The binder covers a surface made mostly of loops, where hydrophobic side chains lie beside exposed backbone and an acidic residue. This surface belongs to a bacterial MIP18 family-like domain-containing protein.

Target sequence, possibly one domain of the protein: MSFFQSRADETPDDTRIENRAANSIRSEDKSDRSEQNGEIVHGDGATAELRSAVVEALRTVYDPEIPIDIYELGLVYGVEIDKSQNAFIKMTLTSPMCPVAGELPAEVELKIRQLDEIRSTQLEVVWDPPWSPTMMSEAAKLTLGF

Starting minibinder, 68 residues: SNEFAAEKERLVDEIERLMREGGSRAEYERVKREMEELIERVRRAGRPAAARFLEFMYRRFLEFIAAQ

Here is the predicted structure of the unmutated complex.
């Protein structure tokens, strides 16, 4: 399964355990679909070129409140592309109280649907896990002054 | 470099902890005051992206408190 790429654990026997904080998304349970810094685009129809195109499309979509694109912000939990090039997108929002919450998912659907290889899109807004600042990329954190 | 980075990280982490675990009213009031002070200092330093992010985190915290 090429979608599961483990990162090096800092300390397997954990006699010094505090080294793992930077990779907290590995809270693991049954979340076999993603690594926090790894590939979010999966599925039998997800060629390397299409994966890159999906990520580029997501980088054009910005959160209305935080001036960071939604890919770097960590709002997209996954994009599954089947053999017929139907895309299923799971994403969240930075707050369920956002007054423009419907506009962002619609923009994401449109941007992915516009890719030449994508036949259809379906998007689900999920609230579990809730978004947190730890989901941001290192680049996003640097932009925001962390 | 960013003169506010450590203070931002500490306060953001504390907000996330309080939202996850709950806290006392005194803790909520202290964090509210510290966030207001930090946001003002970041605005005066001319750091609009950082200020916008902190304002978002502050509003999120206030919504959490109101829902308690």
């Amino acid at each position: 399964m090429s979608f599961f790429q483990s990162r090096a654990d800092e300390t397997p026997d954990d006699t010094r355990i505090e080294n793992r904080a930077a990779n907290s998304i590995r809270s693991e349970d049954k979340s076999d679909r993603s690594e926090q810094n790894g590939e979010i685009v999966h599925g039998d129809g997800a060629t390397a070129e299409l994966r890159s195109a999906v990520v580029e499309a997501l980088r054009t979509v910005y959160d209305p409140e935080i001036p960071i694109d939604i890919y770097e912000l960590g709002l997209v939990y996954g994009v599954e592309i089947d053999k017929s090039q139907n895309a299923f997108i799971k994403m969240t929002l930075t707050s369920p109280m956002c007054p423009v919450a419907g506009e962002l998912p619609a923009e994401v659907e449109l941007k992915i649907r516009q890719l030449d290889e994508i036949r259809s899109t379906q998007l689900e807004v999920v609230w579990d896990p809730p978004w947190s600042p730890t989901m941001m990329s290192e680049a996003a954190k640097l932009t925001l002054g962390f | 470099s960013n003169e506010f980075a450590a203070e931002k990280e500490r306060l953001v982490d504390e907000i996330e902890r309080l939202m996850r675990e709950g806290g006392s009213r005194a803790e909520y009031e202290r964090v509210k005051r510290e966030m207001e002070e930090l946001i003002e200092r970041v605005r005066r330093a001319g750091r609009p992206a950082a200020a916008r992010f902190l304002e978002f985190m502050y509003r999120r915290f206030l919504e959490f408190i109101a829902a308690q």

All structures and binding effects here are computed predictions, not laboratory measurements.

At the start, binder helix 3 sets F53 against target I66, P133, M136, L144 and F146, while helix 1 lies along target P133, G145 and F146. Each trial edits the working design, the best so far, which is initially the starting minibinder.

Trial 1. Would K8R, F53Y and R59Y tighten or loosen the grip on the target?

Result: Loosen it greatly, the prediction says. Before the edits, binder K8 hydrogen-bonds to the backbone of target L144 and G145, and binder R59 forms a salt bridge with target E65. Losing that bridge or adding a hydroxyl to F53's hydrophobic surroundings could hurt, but the variant has no reliable pose to inspect.

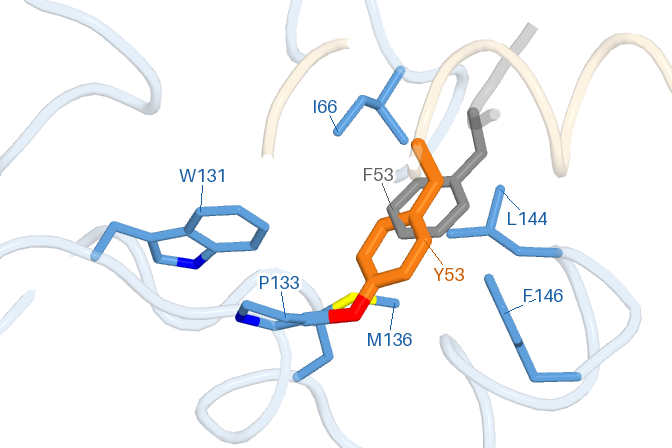
F53Y, old side chain gray and new orange, with target I66, W131, P133, M136, L144 and F146 in blue. In every panel, a dashed line is a polar contact in that particular model; the text goes by what most predictions agree on, which may be fewer bonds.

Trial 2. Does E16M weaken binding?

Result: Yes, it is predicted to. Binder E16, in helix 1, rests against target P133. Methionine may suit this spot less than a polar side chain does, though the variant's placement is uncertain.

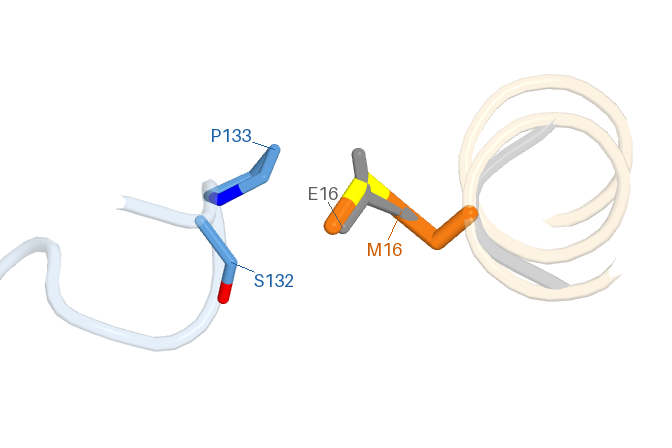
E16M, overlaid on the earlier pose, beside target S132 and P133.

Trial 3. Would the A49G variant bind better or worse than the working design?

Result: Far worse, as modelled. Binder A49 only grazes target T143 and L144, and the variant has no trustworthy pose. Glycine's flexibility may destabilize helix 3.

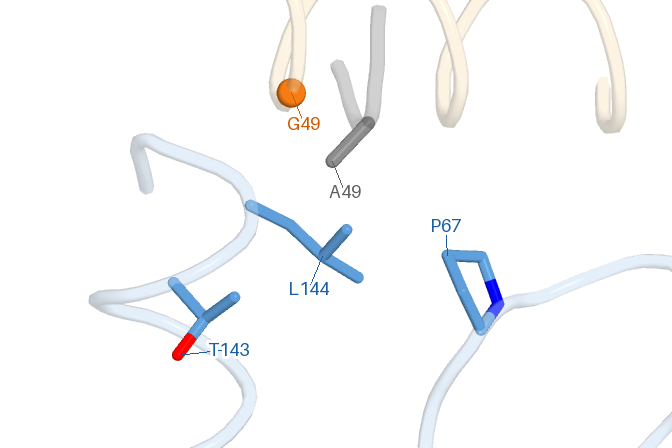
A49G with target P67, T143 and L144.

Trial 4. Does the E63V variant retain, exceed or fall short of the working design's binding?

Result: Its predicted binding falls far short. Binder E63, in helix 3, hardly reaches target M97, and the variant cannot be placed with confidence. The contacts do not explain so large a loss.

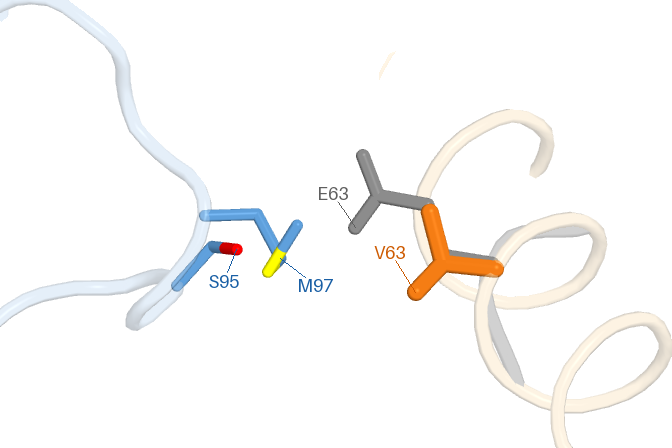
E63V, overlaid on the earlier pose, near target S95 and M97.

Trial 5. Would N2H, F53L and F56L tighten or loosen the grip?

Result: Loosen the modelled grip sharply. Binder N2, in the opening loop, hydrogen-bonds to target G145's backbone, and binder F56 lies against target E65, I66 and T94. Leucines may fill the interface less well than the two aromatic rings, but no clear pose emerges and no edit is isolated.

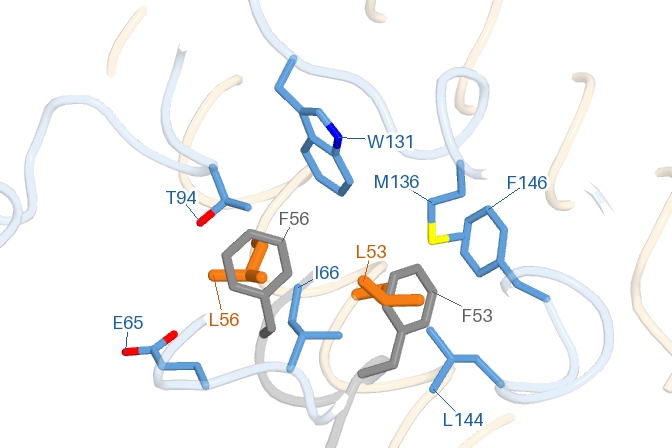
F53L and F56L among target E65, I66, T94, W131, M136, L144 and F146.

Trial 6. Do E16Q, A49V and E63A weaken binding?

Result: Yes, predicted binding drops steeply. The original residues lean on target P133 and brush T143, L144 and M97; where their replacements sit is unclear. Beta-branched valine may strain helix 3, although any of the edits could be responsible.

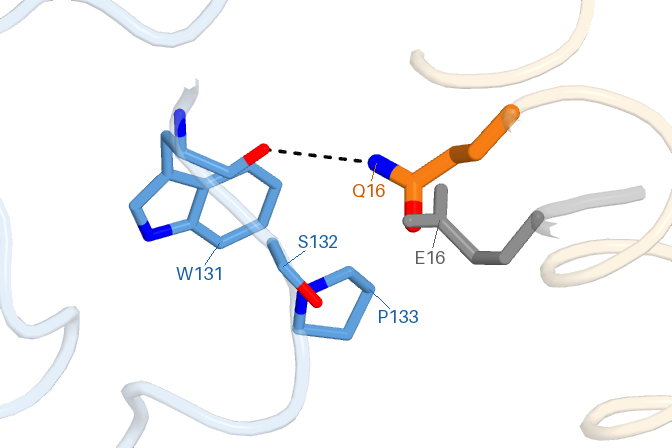
E16Q beside target W131, S132 and P133.

Trial 7. Would a variant with E9K, A50P and E63Y bind better or worse?

Result: Neither; it is predicted to bind about equally, and the edits are set aside. In a shifted pose, binder Y63 hydrogen-bonds to target E65 and meets M97, C98 and P99. Binder P50 stays peripheral, K9 makes no lasting contact, and A5 and K8 lose contacts with the target's C-terminal end. Gains and losses may cancel.

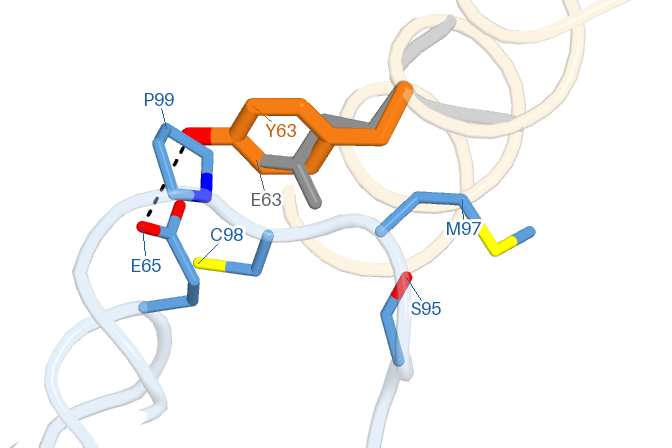
E63Y with target E65, S95, M97, C98 and P99, the old binder overlaid on the new pose.

Trial 8. Does R52N retain, exceed or fall short of the working design's binding?

Result: It falls far short in the prediction. Binder R52, in helix 3, only skims target E65 and P67. Asparagine is shorter and a poorer helix former, which may matter, but the variant's pose is unresolved.

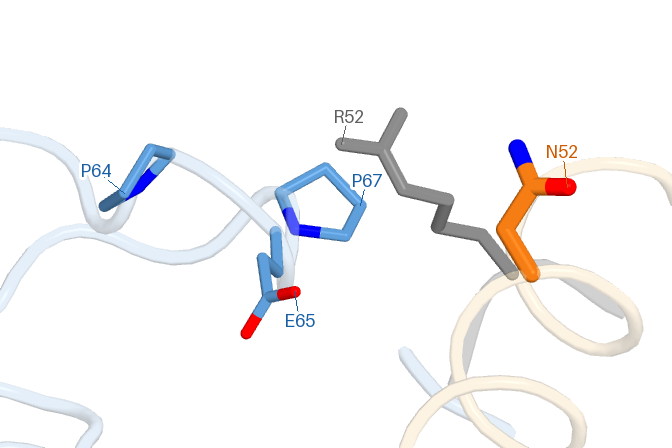
R52N, overlaid on the earlier pose, near target P64, E65 and P67.

Trial 9. Would N2T, R52E and R59L tighten or loosen the grip?

Result: Loosen the computed grip greatly, leaving no dependable pose. The edits replace the asparagine bonded to target G145, remove the salt bridge to target E65 and put a negative charge nearby. Repulsion is a plausible contributor.

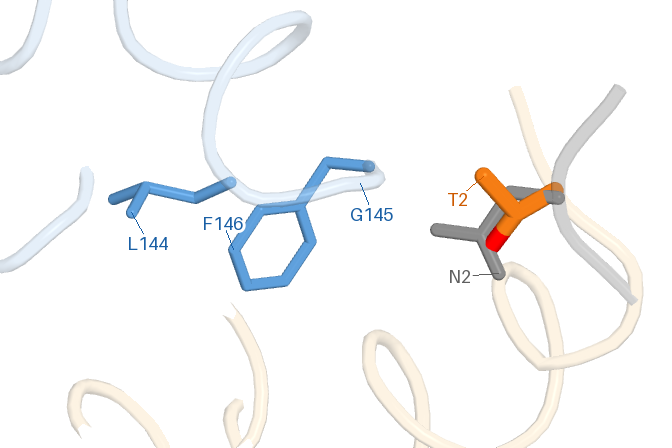
N2T, overlaid on the earlier pose, with target L144, G145 and F146.

Trial 10. Do N2S, P48E and E63D weaken binding?

Result: No, they strengthen predicted binding, and all three enter the working design. Binder S2 lacks N2's hydrogen bond to target G145, and neither E48 nor D63 holds a target contact, so the contacts leave the gain unexplained.

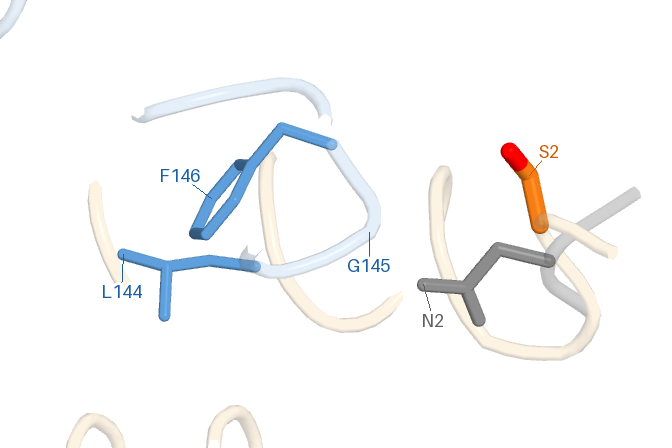
N2S beside target L144, G145 and F146.

Trial 11. Would the K8M variant bind better or worse than the working design?

Result: Far better by prediction, so K8M is kept. The lysine's hydrogen bonds to target L144 and G145 disappear, methionine remains against target F146, and binder S2 gains hydrogen bonds to G145's backbone. A flexible, uncharged side chain probably suits the aromatic neighbour better.

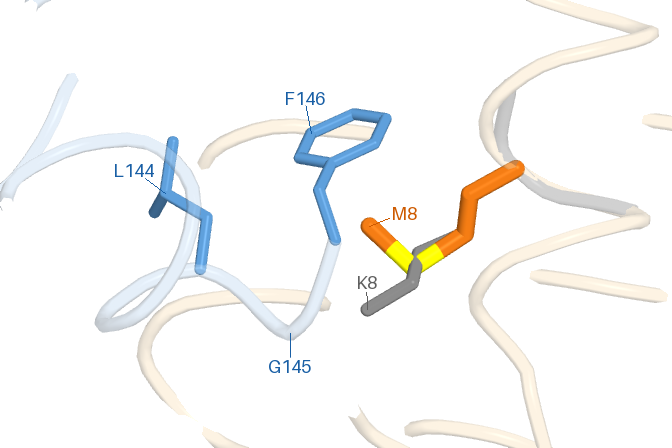
K8M with target L144, G145 and F146, the old binder overlaid on the new pose.

Trial 12. With E9G, E16I and A49E, does the variant retain, exceed or fall short of the working design's binding?

Result: It is expected to fall far short. Binder E9, in helix 1, hydrogen-bonds to target S2 and contacts target F4 and F146; glycine merely brushes F146. The pose shifts, with binder I16 meeting target P130 and W131 instead of P133, and E49 meeting target T143. Binder R52 loses a hydrogen bond to target E65's backbone. The losses apparently outweigh the new contacts.

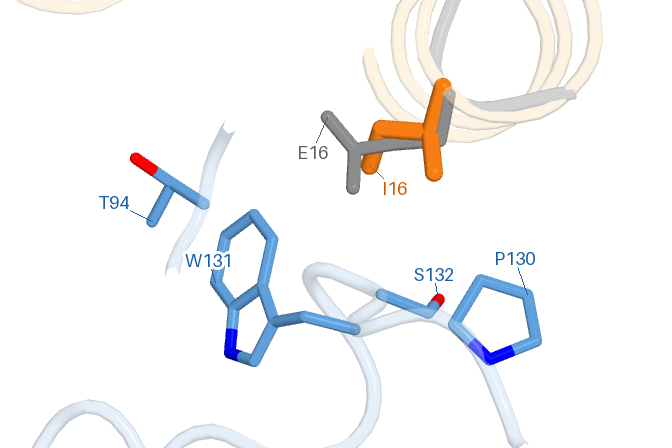
E16I with target T94, P130, W131 and S132, the old binder overlaid on the new pose.

Trial 13. Would E9D, E16Y and F56H tighten or loosen the grip?

Result: Loosen it, as modelled. The binder moves: its D9 forms a salt bridge with target K141, while Y16 and H56 hydrogen-bond to target T94 and E65, respectively. These may not repay the loss of F56's broader packing and binder S2's bonds to target G145.

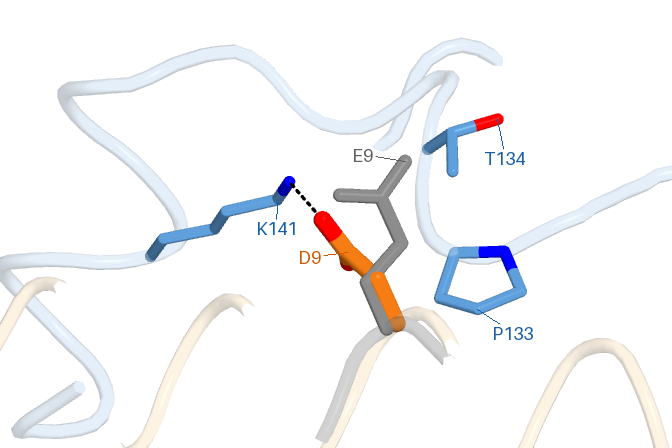
E9D with target P133, T134 and K141, the old binder overlaid on the new pose.

Trial 14. Does R52Q weaken binding?

Result: No, predicted binding looks unaffected, and R52 stays. Glutamine keeps the contact with target P67 but loses the hydrogen bond to target E65. Its length and helix preference may explain why it fares better than asparagine, though that was tried on an earlier design.

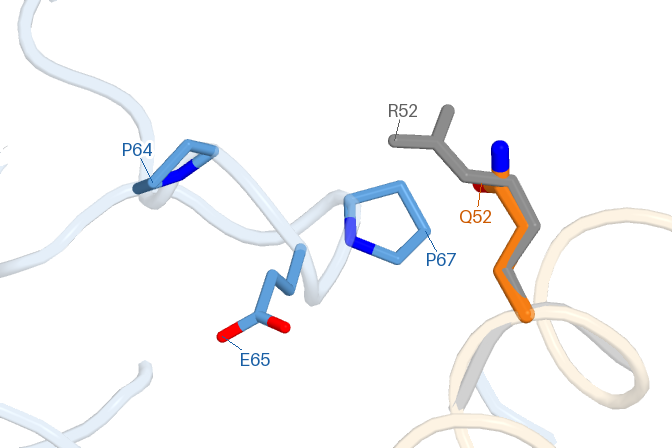
R52Q near target P64, E65 and P67.

Trial 15. Would the E9S variant bind better or worse?

Result: Neither; computed binding is about the same, so the working design is unchanged. Serine still touches target F146 but gives up target S2 and F4, suggesting those two contacts are dispensable.

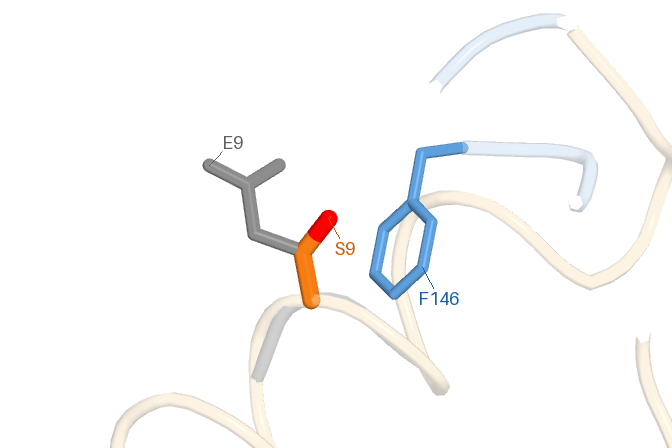
E9S beside target F146.

Trial 16. With S1P, E9S and F56V, does the variant retain, exceed or fall short of the working design's binding?

Result: It exceeds it in the prediction, and all three edits are kept. Binder P1, like the serine before it, grazes target G145 and F146, and S9 rests on F146. Binder V56 keeps target E65 and I66 but releases T94 and W131. Elsewhere, binder M8 reaches target G145, A49 meets target P67, and E16 hydrogen-bonds to target S132. The smaller valine may let the binder settle closer, but its contribution is not isolated.

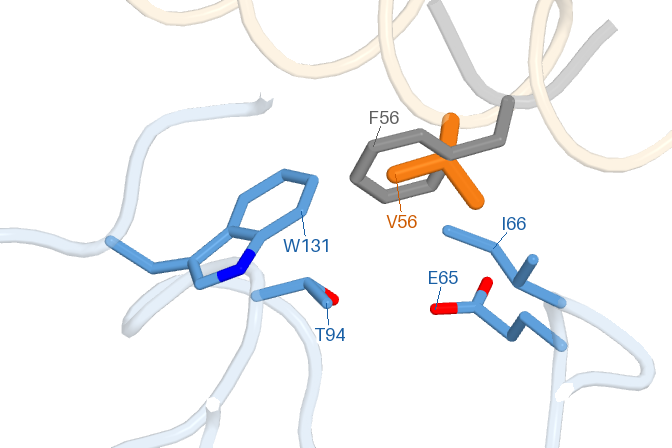
F56V with target E65, I66, T94 and W131.

The best design comes from trial 16, carries S1P, N2S, K8M, E9S, P48E, F56V and E63D, and is predicted to bind far better than the start, with a confidently modelled interface.

Final sequence: PSEFAAEMSRLVDEIERLMREGGSRAEYERVKREMEELIERVRRAGREAAARFLEVMYRRFLDFIAAQ

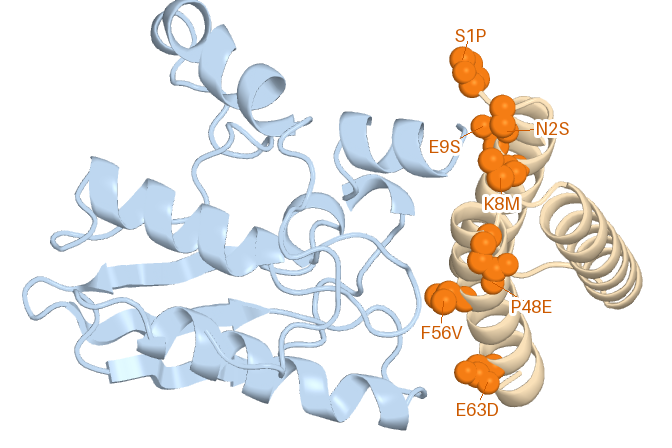
The final complex, target pale blue and binder pale orange, with side chains changed from the start as orange spheres.

Against this target, the predictions favor a hydrophobic centre: binder F53 against target I66, P133, M136, L144 and F146, with binder V12 and M57 also on P133. Methionine at binder position 8, beside target F146, is the clearest single gain. Position 56 appears to suit a hydrophobic side chain, which need not be aromatic.

Around that centre, the favored design has polar anchors: binder S2 bonds to target G145, E16 to target S132, R52 and R59 to target E65, and R60 to the backbone of target T94 and W131. Binder position 52 tolerates glutamine, and position 9 serine.

The predictions disfavor the binder edits E16M, A49G, R52N and E63V, each tried alone on the starting design. Replacing F53 or R59 also looks risky, though that evidence comes only from combined edits.